Engineer: The target is an NAD(P)H-binding protein from Salinibacter.

Target sequence: MQSSLRRGAGGGTGWDKTILVDLWGAERAVHACEEKEIDRFVMISSRGAGDPESRQGPIKPYIVAKHVADRTLQRSSLDETILRPTRLTDAEGTGRVAAYVDTDPDAGDPIPRADVAQAVVECLGRNATIGHAITLYGGDTPIGEALRPSG

Starting minibinder: MDEELAALLFEELSRPDADGFPVGVGSGFVTYVMLRYDPETGEPRAVAVFEAFFENGEVEVRVYPMPDASEEELEEVTEVFEEALEEAREEARR

Here is the predicted structure of the unmutated complex.
């Protein structure tokens, strides 16, 4: 029962389906938006997806898949925002985050799922976030303030 | 109202007891991956991608099952998705 084969093998692994879901999901989302003439889309990616080459170990295939999904959306005609949260928790939302626009600092606190969801909603109403990738950690800044225009 | 419904559905699907993986949200649009877990290994497995479109307060749901999803798995994840949708509609009425 050697699970290390997942890193070097294809077919039948969780990574095959994750790659299919993440990469195909981004393509499908772009197609759906174009079909319905929906211009605005906020996608949830992952911390580290902006620089997948810096990643090591078993998470790297996930980060590479997220990177490619991000690029697919970024190359589309959509008014897109990409959120790159760190490890999600099931804790109750606080309404506060630490946000880093177009940067990917290494290290930060896990973030409640509810706060990521609120950040998505905030981005939908904020044209200033269009075209940006925003790394999210748990933090102490109100979400609306943290997602300030990048200028 | 369509944008609010999409955001509320997304928030419902982001709750801890929803077995899923968010893809993203557009204006009046949600796309989400529903999961199940292998009962012996605990490994997550994608069952289907759900796309929900809101127009004039009505919803269109499209389901794209993974090739190896069983009918039972599809019924289970559809029920979870529909409960989240109903909760979002209840919240929007407030």
């Amino acid at each position: 029962m050697q699970s290390s084969l997942r890193r070097g093998a294809g077919g039948g692994t969780g990574w095959d389906k994750t790659i299919l879901v993440d990469l195909w999901g981004a393509e499908r989302a772009v197609h759906a938006c174009e079909e319905k003439e929906i211009d605005r889309f906020v996608m949830i990616s992952s911390r580290g997806a902006g620089d997948p080459e810096s990643r090591q170990g078993p998470i790297k295939p996930y980060i590479v898949a997220k990177h490619v999904a991000d690029r697919t959306l970024q190359r589309s005609s959509l008014d897109e925002t990409i959120l790159r949260p760190t490890r999600l928790t099931d804790a109750e939302g606080t309404g506060r985050v630490a946000a880093y626009v177009d940067t990917d600092p290494d290290a930060g606190d896990p973030i409640p799922r509810a706060d990521v969801a609120q950040a998505v909603v905030e981005c939908l109403g904020r044209n200033a976030t269009i075209g940006h990738a925003i790394t999210l950690y748990g933090g102490d800044t109100p979400i609306g303030e943290a997602l300030r225009p990048s200028g | 109202m369509d944008e609010e419904l999409a955001a509320l559905l997304f928030e419902e699907l982001s709750r801890p007891d929803a077995d899923g993986f968010p893809v993203g949200v557009g204006s009046g649009f949600v796309t989400y991956v529903m999961l199940r877990y292998d009962p012996e290994t605990g490994e997550p497995r994608a069952v289907a991608v759900f796309e929900a479109f809101f127009e004039n307060g009505e919803v269109e749901v499209r389901v794209y099952p993974m090739p190896d999803a069983s009918e039972e798995e599809l019924e289970e994840v559809t029920e979870v998705f529909e409960e989240a949708l109903e909760e979002a509609r209840e919240e929007a009425r407030r």

Analyst: All structures and mutation effects here are computed predictions, not measurements.

Engineer: The first round is Phe53Met. The binder's Phe53, on strand 3, rests against target Ala32 and Lys36. Is the predicted effect on affinity positive, negative or null?

Analyst: Strongly negative, with no reliable pose. This patch of target helix probably needs a broad, flat ring, which flexible methionine cannot imitate.

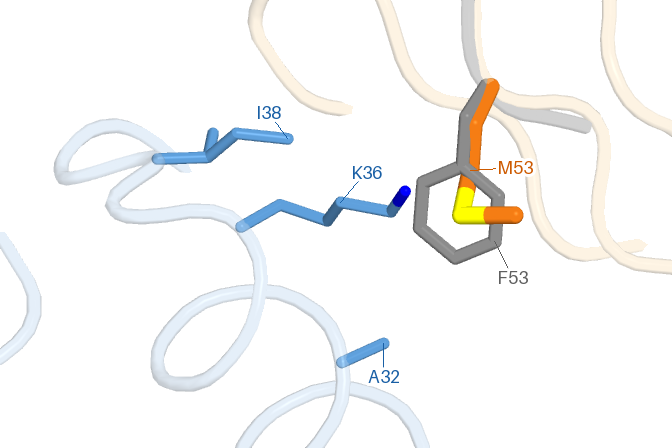
Phe53Met overlaid on the earlier pose near target Ala32, Lys36 and Ile38, with the old side chain gray, the new one orange and target residues blue. Each close-up shows one of several predicted models, with close polar atoms joined by dashes; some don't hold up in repeat predictions, and the text doesn't count them.

Engineer: Next is Phe21Met+Gly26Leu, on strand 1. Phe21 grazes target Asp22 and Lys66, while Gly26 brushes target Ile38, Arg40, Phe41 and Leu124. Gain, loss or neutral for predicted binding?

Analyst: A large loss, and placement becomes uncertain. Leucine may crowd the spot where this strand pairs with the target's, though either mutation could be responsible.

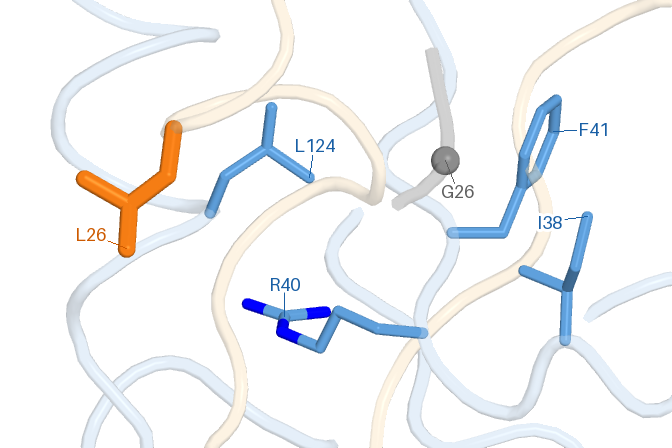
Gly26Leu overlaid on the earlier pose beside target Ile38, Arg40, Phe41 and Leu124.

Engineer: Phe29, on strand 2, nestles among target Ala29, Ala32, Cys33, Ile38 and Phe41, with Phe53 nearby. Does Phe29Lys+Phe53Leu reduce predicted affinity?

Analyst: Yes, sharply, leaving no dependable pose. Two rings disappear and a charge is introduced at a nonpolar patch, and both changes plausibly hurt.

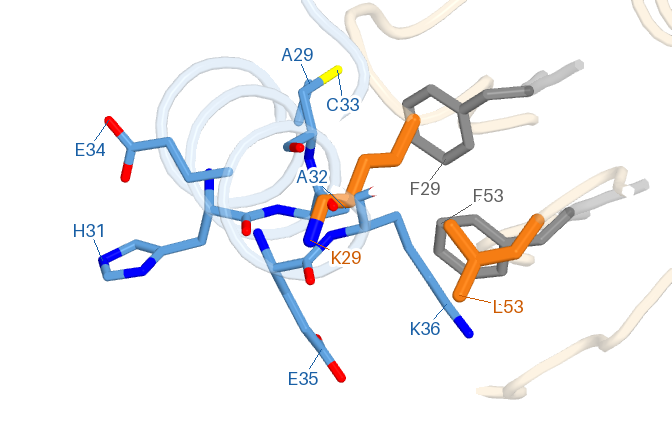
Phe29Lys+Phe53Leu overlaid on the earlier pose along target residues including Ala29, Ala32, Cys33 and Lys36.

Engineer: Gly20Ile+Phe29Tyr changes that same Phe29 and a strand 1 glycine that skims target Arg113. Is it predicted to strengthen or weaken binding?

Analyst: To weaken it. Tyr29 keeps the same neighbors, and Ile20 makes a backbone hydrogen bond to target Arg113, so the contacts don't explain the decline. Burying a hydroxyl or losing glycine's flexibility might.

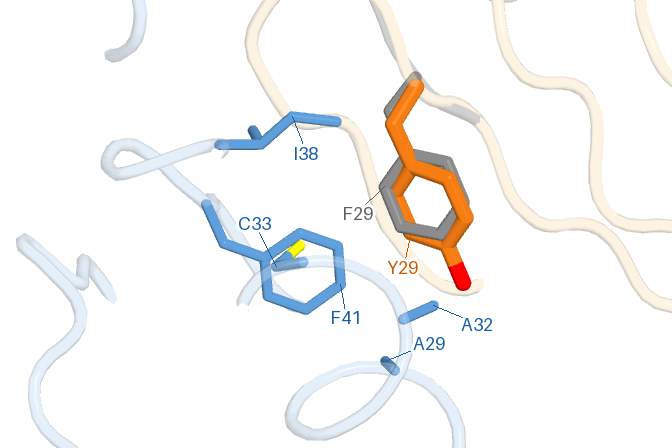
Phe29Tyr among target Ala29, Ala32, Cys33, Ile38 and Phe41.

Engineer: Glu60, on strand 4, forms a salt bridge with target Lys36. Does Glu60Leu loosen the modelled hold?

Analyst: No, it stays about the same, and the starting design remains the current lead. Leu60 only grazes that lysine, while binder Val49 and Tyr64 pick up target Trp24. The bridge looks dispensable, although the new packing may offset its loss.

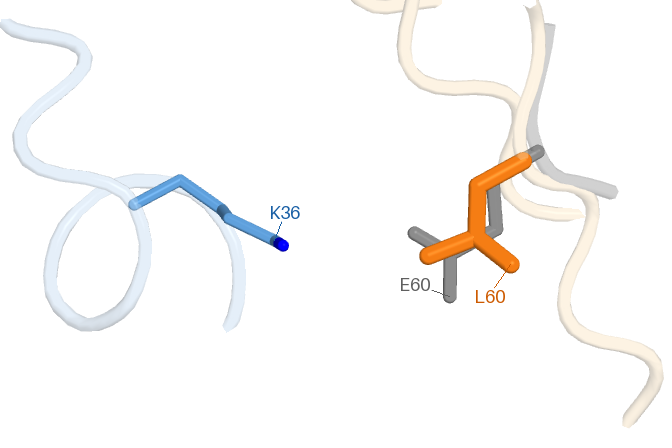
Glu60Leu beside target Lys36.

Engineer: Now Thr31Phe+Tyr64His+Val80Ile. Thr31, on strand 2, touches target Phe41; Tyr64, on strand 4, lies against target Arg28; Val80, in helix 2, has no consistent target contact. Is the predicted effect positive, negative or null?

Analyst: Heavily negative, with no trustworthy pose. A ring at 31 may not fit, and histidine may cover the arginine less well, but the three effects can't be separated.

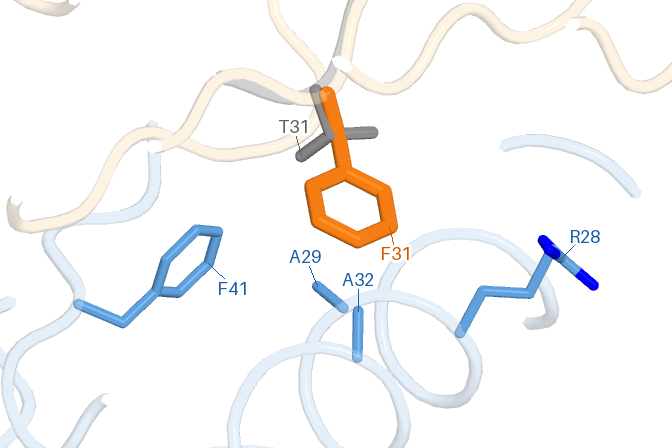
Thr31Phe overlaid on the earlier pose near target Arg28, Ala29, Ala32 and Phe41.

Engineer: In helix 1, Ala7 meets target Val121, and Phe10 meets target Ile44, Ala117 and Val120. Pro16, in a loop, touches target Asp90. Is Ala7Leu+Phe10Leu+Pro16Ser a predicted gain, loss or neutral?

Analyst: A loss. Leu7 still reaches target Val121, but Leu10 and Ser16 lose steady contact. The binder shifts, its Ala46 reaching target Val21 and its Thr31 leaving target Phe41. Leucine may be too small to replace the ring at 10, though that change isn't isolated.

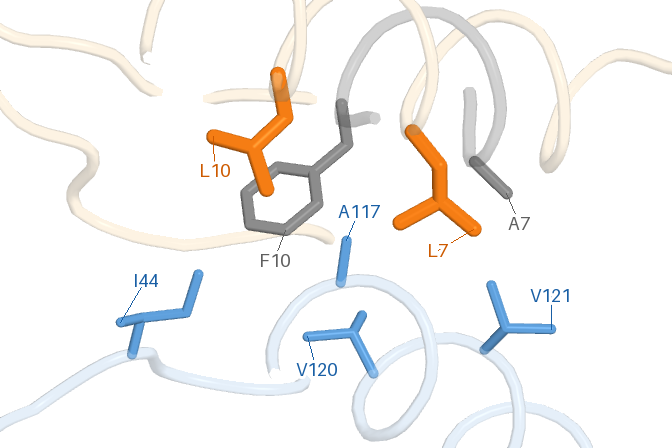
Phe10Leu and Ala7Leu near target Ile44, Ala117, Val120 and Val121.

Engineer: Ser27, in a loop, makes a backbone hydrogen bond with target Arg40, and Phe53 covers target Ala32 and Lys36. Does Ser27Tyr+Phe53Glu lower expected affinity?

Analyst: Yes, greatly, and no convincing pose emerges. Glutamate could in principle pair with the lysine, but it sacrifices the ring that seemed essential earlier. Tyrosine may also crowd the loop.

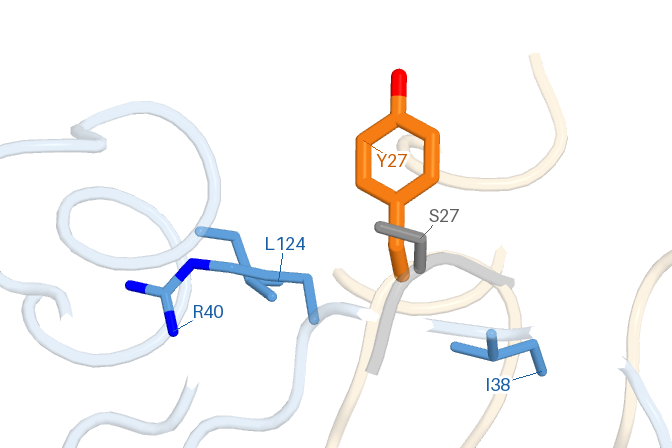
Ser27Tyr overlaid on the earlier pose near target Ile38, Arg40 and Leu124.

Engineer: Neither Glu12 in helix 1 nor Val49 on strand 3 consistently touches the target. Should Glu12Ala+Val49Ile strengthen or weaken predicted binding?

Analyst: Strengthen it, so this becomes the current lead. Ile49 reaches target Trp24, as do binder Tyr64 and Met66, although binder Asp68 loses its salt bridge to target Lys17. An extra methyl group may help complete a nonpolar cluster around the tryptophan. Ala12 stays out of contact, but could contribute indirectly.

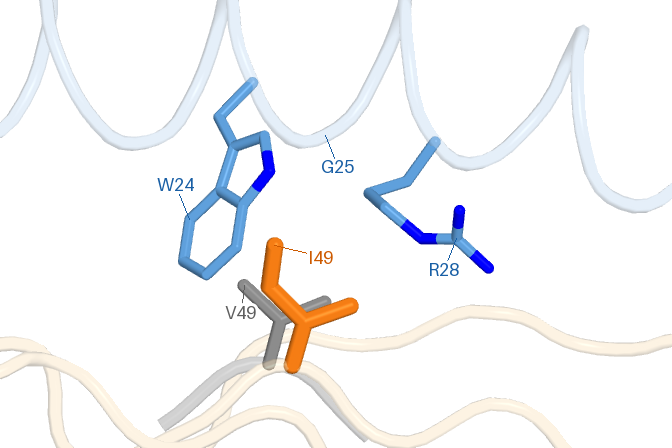
Val49Ile beside target Trp24, Gly25 and Arg28.

Engineer: Thr31 still leans on target Phe41. Does Thr31Glu slacken the predicted grip?

Analyst: No, it firms it, and the current lead now includes this mutation. Glu31 lies against target Arg28 and Ala29 and hydrogen-bonds to that alanine's backbone. Its length probably supplies packing while bringing a polar tip within reach of the helix.

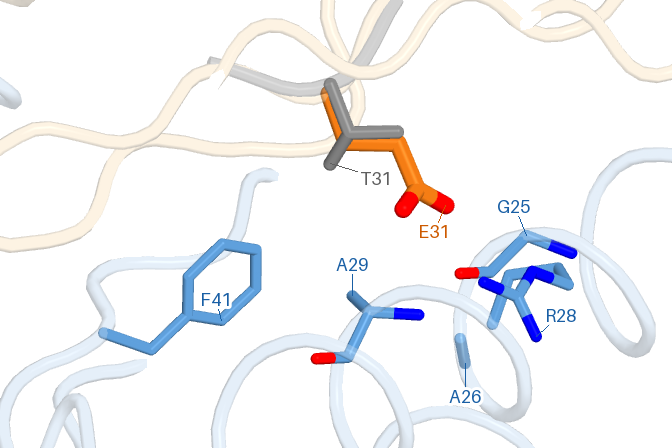
Thr31Glu among target Gly25, Ala26, Arg28, Ala29 and Phe41.

Engineer: Phe21 now brushes target Val21 and Asp22, and Thr41, in a loop, has no stable target contact. For Phe21Glu+Thr41Glu, is the computed effect on binding positive, negative or null?

Analyst: Very negative; the binder has no reliable placement. Such sparse contacts explain little. Phe21 might support the binder's own fold, or the added negative charge might be unwelcome near target Asp22.

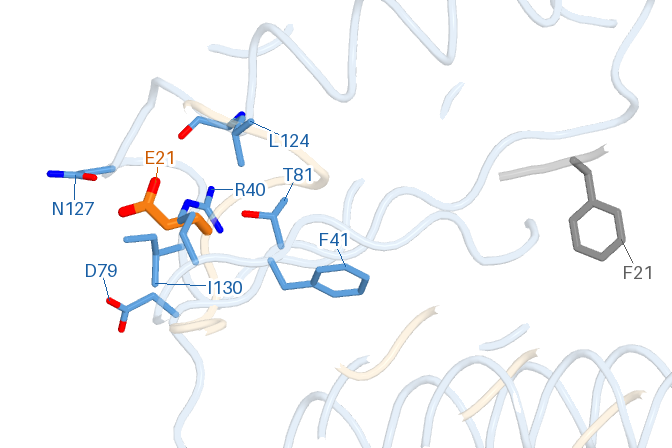
Phe21Glu overlaid on the earlier pose, with target residues including Arg40, Phe41 and Leu124.

Engineer: Consider Ala18Gln+Gly26Ala+Met66Arg. Ala18, in a loop, skims target Arg113; Gly26 sits lightly against the target around Phe41; Met66, in another loop, covers target Val21 and Trp24. Predicted gain, loss or neutral?

Analyst: A large loss. Gln18 makes no lasting contact, and Arg66 abandons the nonpolar patch, merely grazing target Arg6. Ala26 presses on target Phe41, binder Glu43 reaches target Gly12, and binder Ser27 loses its backbone bond. Losing methionine's packing and crowding the strand are both plausible causes.

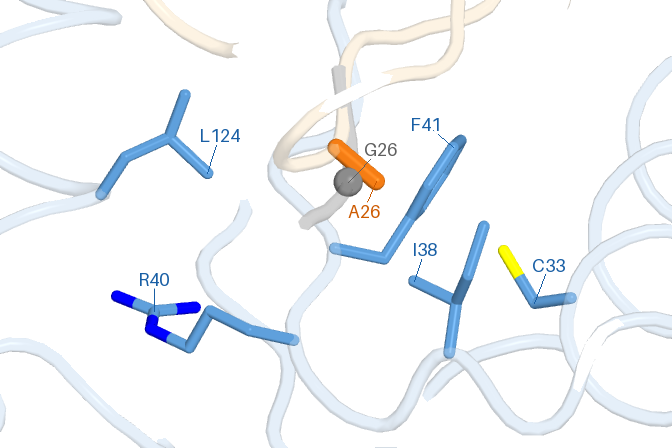
Gly26Ala near target Cys33, Ile38, Arg40, Phe41 and Leu124.

Engineer: Pro16 touches target Asp90, and Glu60 pairs with target Lys36. Val25, on strand 1, contacts target Val120 and bonds through its backbone to target Val42. Does Pro16Arg+Val25Met+Glu60Asp reduce predicted affinity?

Analyst: No, it raises it, and all three join the current lead. Met25 keeps the backbone bond and spans target Val120 and Leu124. Arg16 has no steady contact, but binder Asp17 now forms a salt bridge with target Arg113, despite sitting near target Asp90. Asp60 scarcely reaches the lysine, binder Ser27 loses its backbone bond, and binder Phe29 leaves target Ala29. Fuller packing or a rearranged loop may outweigh those losses, though no single mutation can be credited.

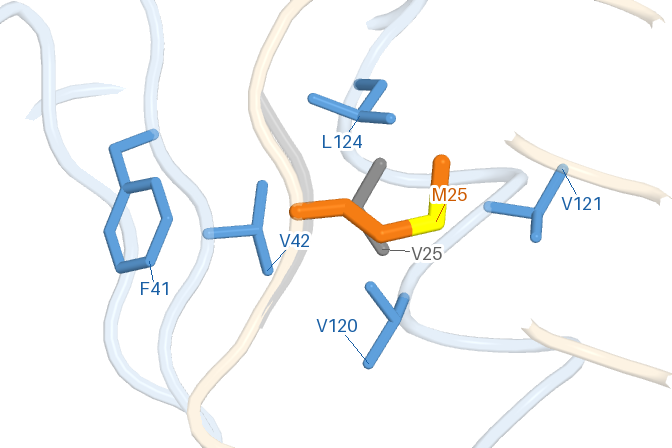
Val25Met among target Phe41, Val42, Val120, Val121 and Leu124.

Engineer: Phe21 lightly contacts target Val21 and Asp22, while Glu43, on strand 3, grazes target Gly8 and Gly12. Is Phe21Met+Glu43Lys expected to strengthen or weaken binding?

Analyst: To weaken it greatly. The binder docks differently, with Met21 against target Trp15, Ile59 and Tyr62 and Lys43 out of steady contact. Every Phe21 replacement so far has fared badly, suggesting a structural role, but each came with another mutation.

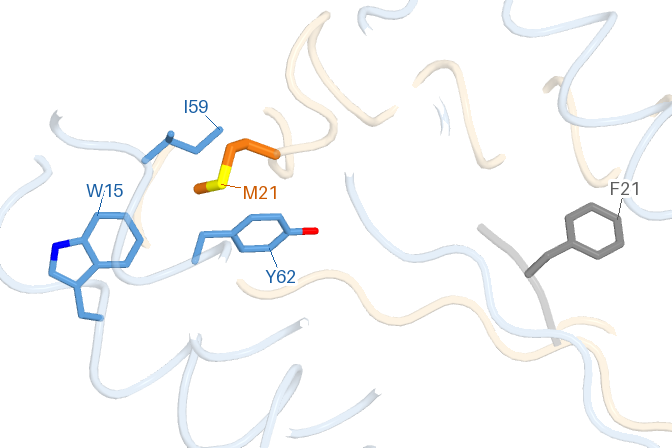
Phe21Met with the old binder overlaid on the new pose, near target Trp15, Ile59 and Tyr62.

Engineer: Ala7 rests on target Val121, and Gly26 still skims target Ile38, Arg40, Phe41 and Leu124. Does Ala7Ile+Gly26Ile loosen the modelled hold?

Analyst: Yes, severely, with no credible pose. Leucine, alanine and isoleucine at 26 have all appeared in much poorer variants, suggesting there is no room for a side chain. None came alone, however, and bulk at 7 may hurt too.

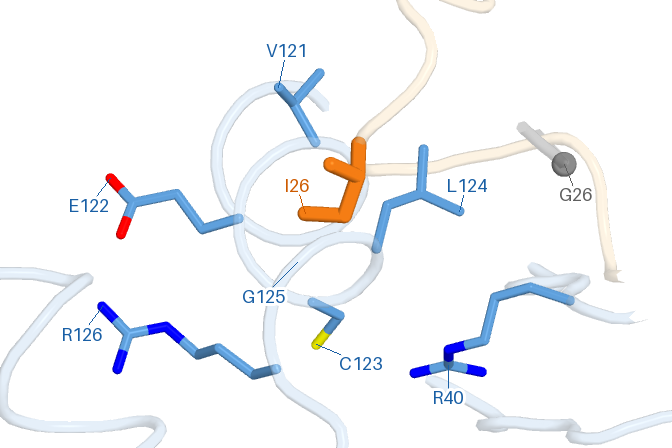
Gly26Ile overlaid on the earlier pose near target residues including Arg40, Val121 and Leu124.

Engineer: Glu31 packs along target Arg28 and Ala29, with a hydrogen bond to the latter's backbone. Is Glu31Phe positive, negative or null for predicted affinity?

Analyst: Negative. The binder adopts another pose, putting Phe31 against target Ile44, Arg113 and Ala117. The ring cannot make glutamate's hydrogen bond and probably fits the original site poorly.

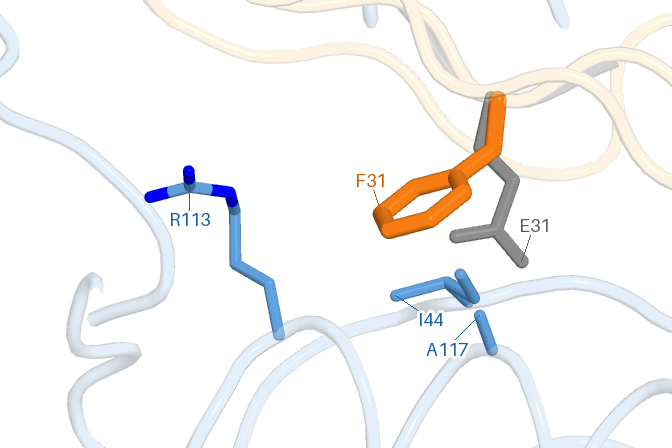
Glu31Phe with the old binder overlaid on the new pose, near target Ile44, Arg113 and Ala117.

Engineer: Glu31Asp+Glu51Gln alters that same glutamate and one on strand 3 that forms a salt bridge with target Arg28. Gain, loss or neutral in the predictions?

Analyst: A large loss, again with a different pose. Asp31 contacts target Ile44 and pairs with its backbone, while Gln51 has no stable partner. Shortening one side chain and neutralizing the other probably undermines the anchoring around target Arg28, though their shares are unknown.

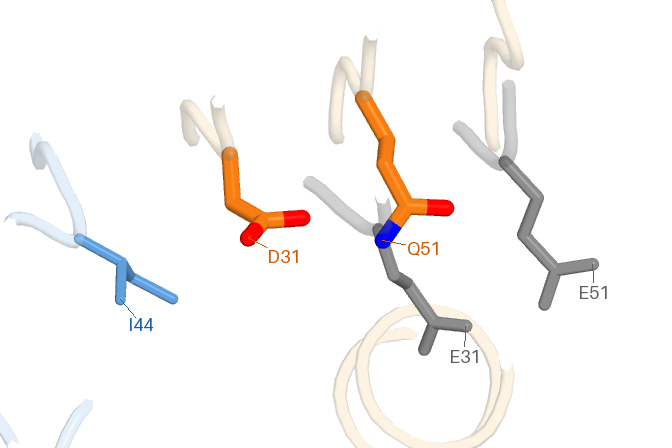
Glu31Asp+Glu51Gln with the old binder overlaid on the new pose, near target Ile44.

Engineer: Which design is best overall?

Analyst: The one carrying Glu12Ala+Pro16Arg+Val25Met+Thr31Glu+Val49Ile+Glu60Asp. It is predicted to bind far better than the start, with a confidently modelled interface.

Final sequence: MDEELAALLFEALSRRDADGFPVGMGSGFVEYVMLRYDPETGEPRAVAIFEAFFENGEVDVRVYPMPDASEEELEEVTEVFEEALEEAREEARR

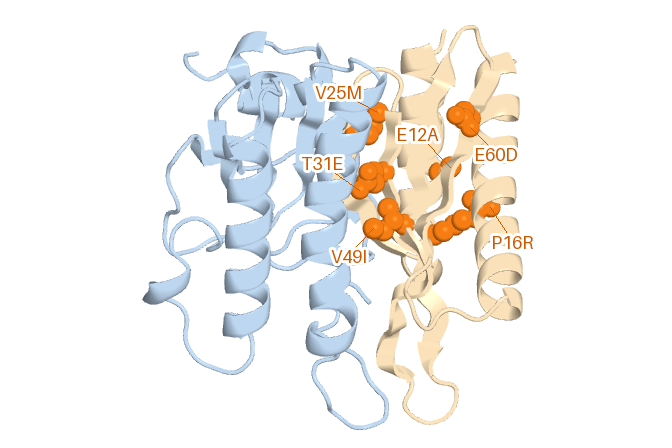
The final complex, with the target pale blue, the binder pale orange and side chains that differ from the start as orange spheres.

Engineer: What does this target want from a binder?

Analyst: The predictions favor a paired strand flanked by nonpolar packing. Binder Val23 and Met25 bond through their backbones to target Ile44 and Val42. On one side, binder Ala7, Phe10 and Met25 cover target Ala117, Val120, Val121 and Leu124. On the other, phenylalanines at binder positions 29 and 53 cover the patch around target Ala32 and Ile38, while binder Ile49, Tyr64 and Met66 gather around target Trp24.

They also favor well-placed acids: binder Glu31 reaching the backbone of target Ala29, Glu51 pairing with target Arg28, and Asp17 with target Arg113. The salt bridge from binder position 60 appears optional.

The clearest things to avoid are replacing binder Phe53 and putting a ring at 31. On less direct evidence from combined mutations, the predictions also favor keeping binder Gly26, retaining the phenylalanines at 10, 21 and 29, and leaving charges out of positions 29 and 66.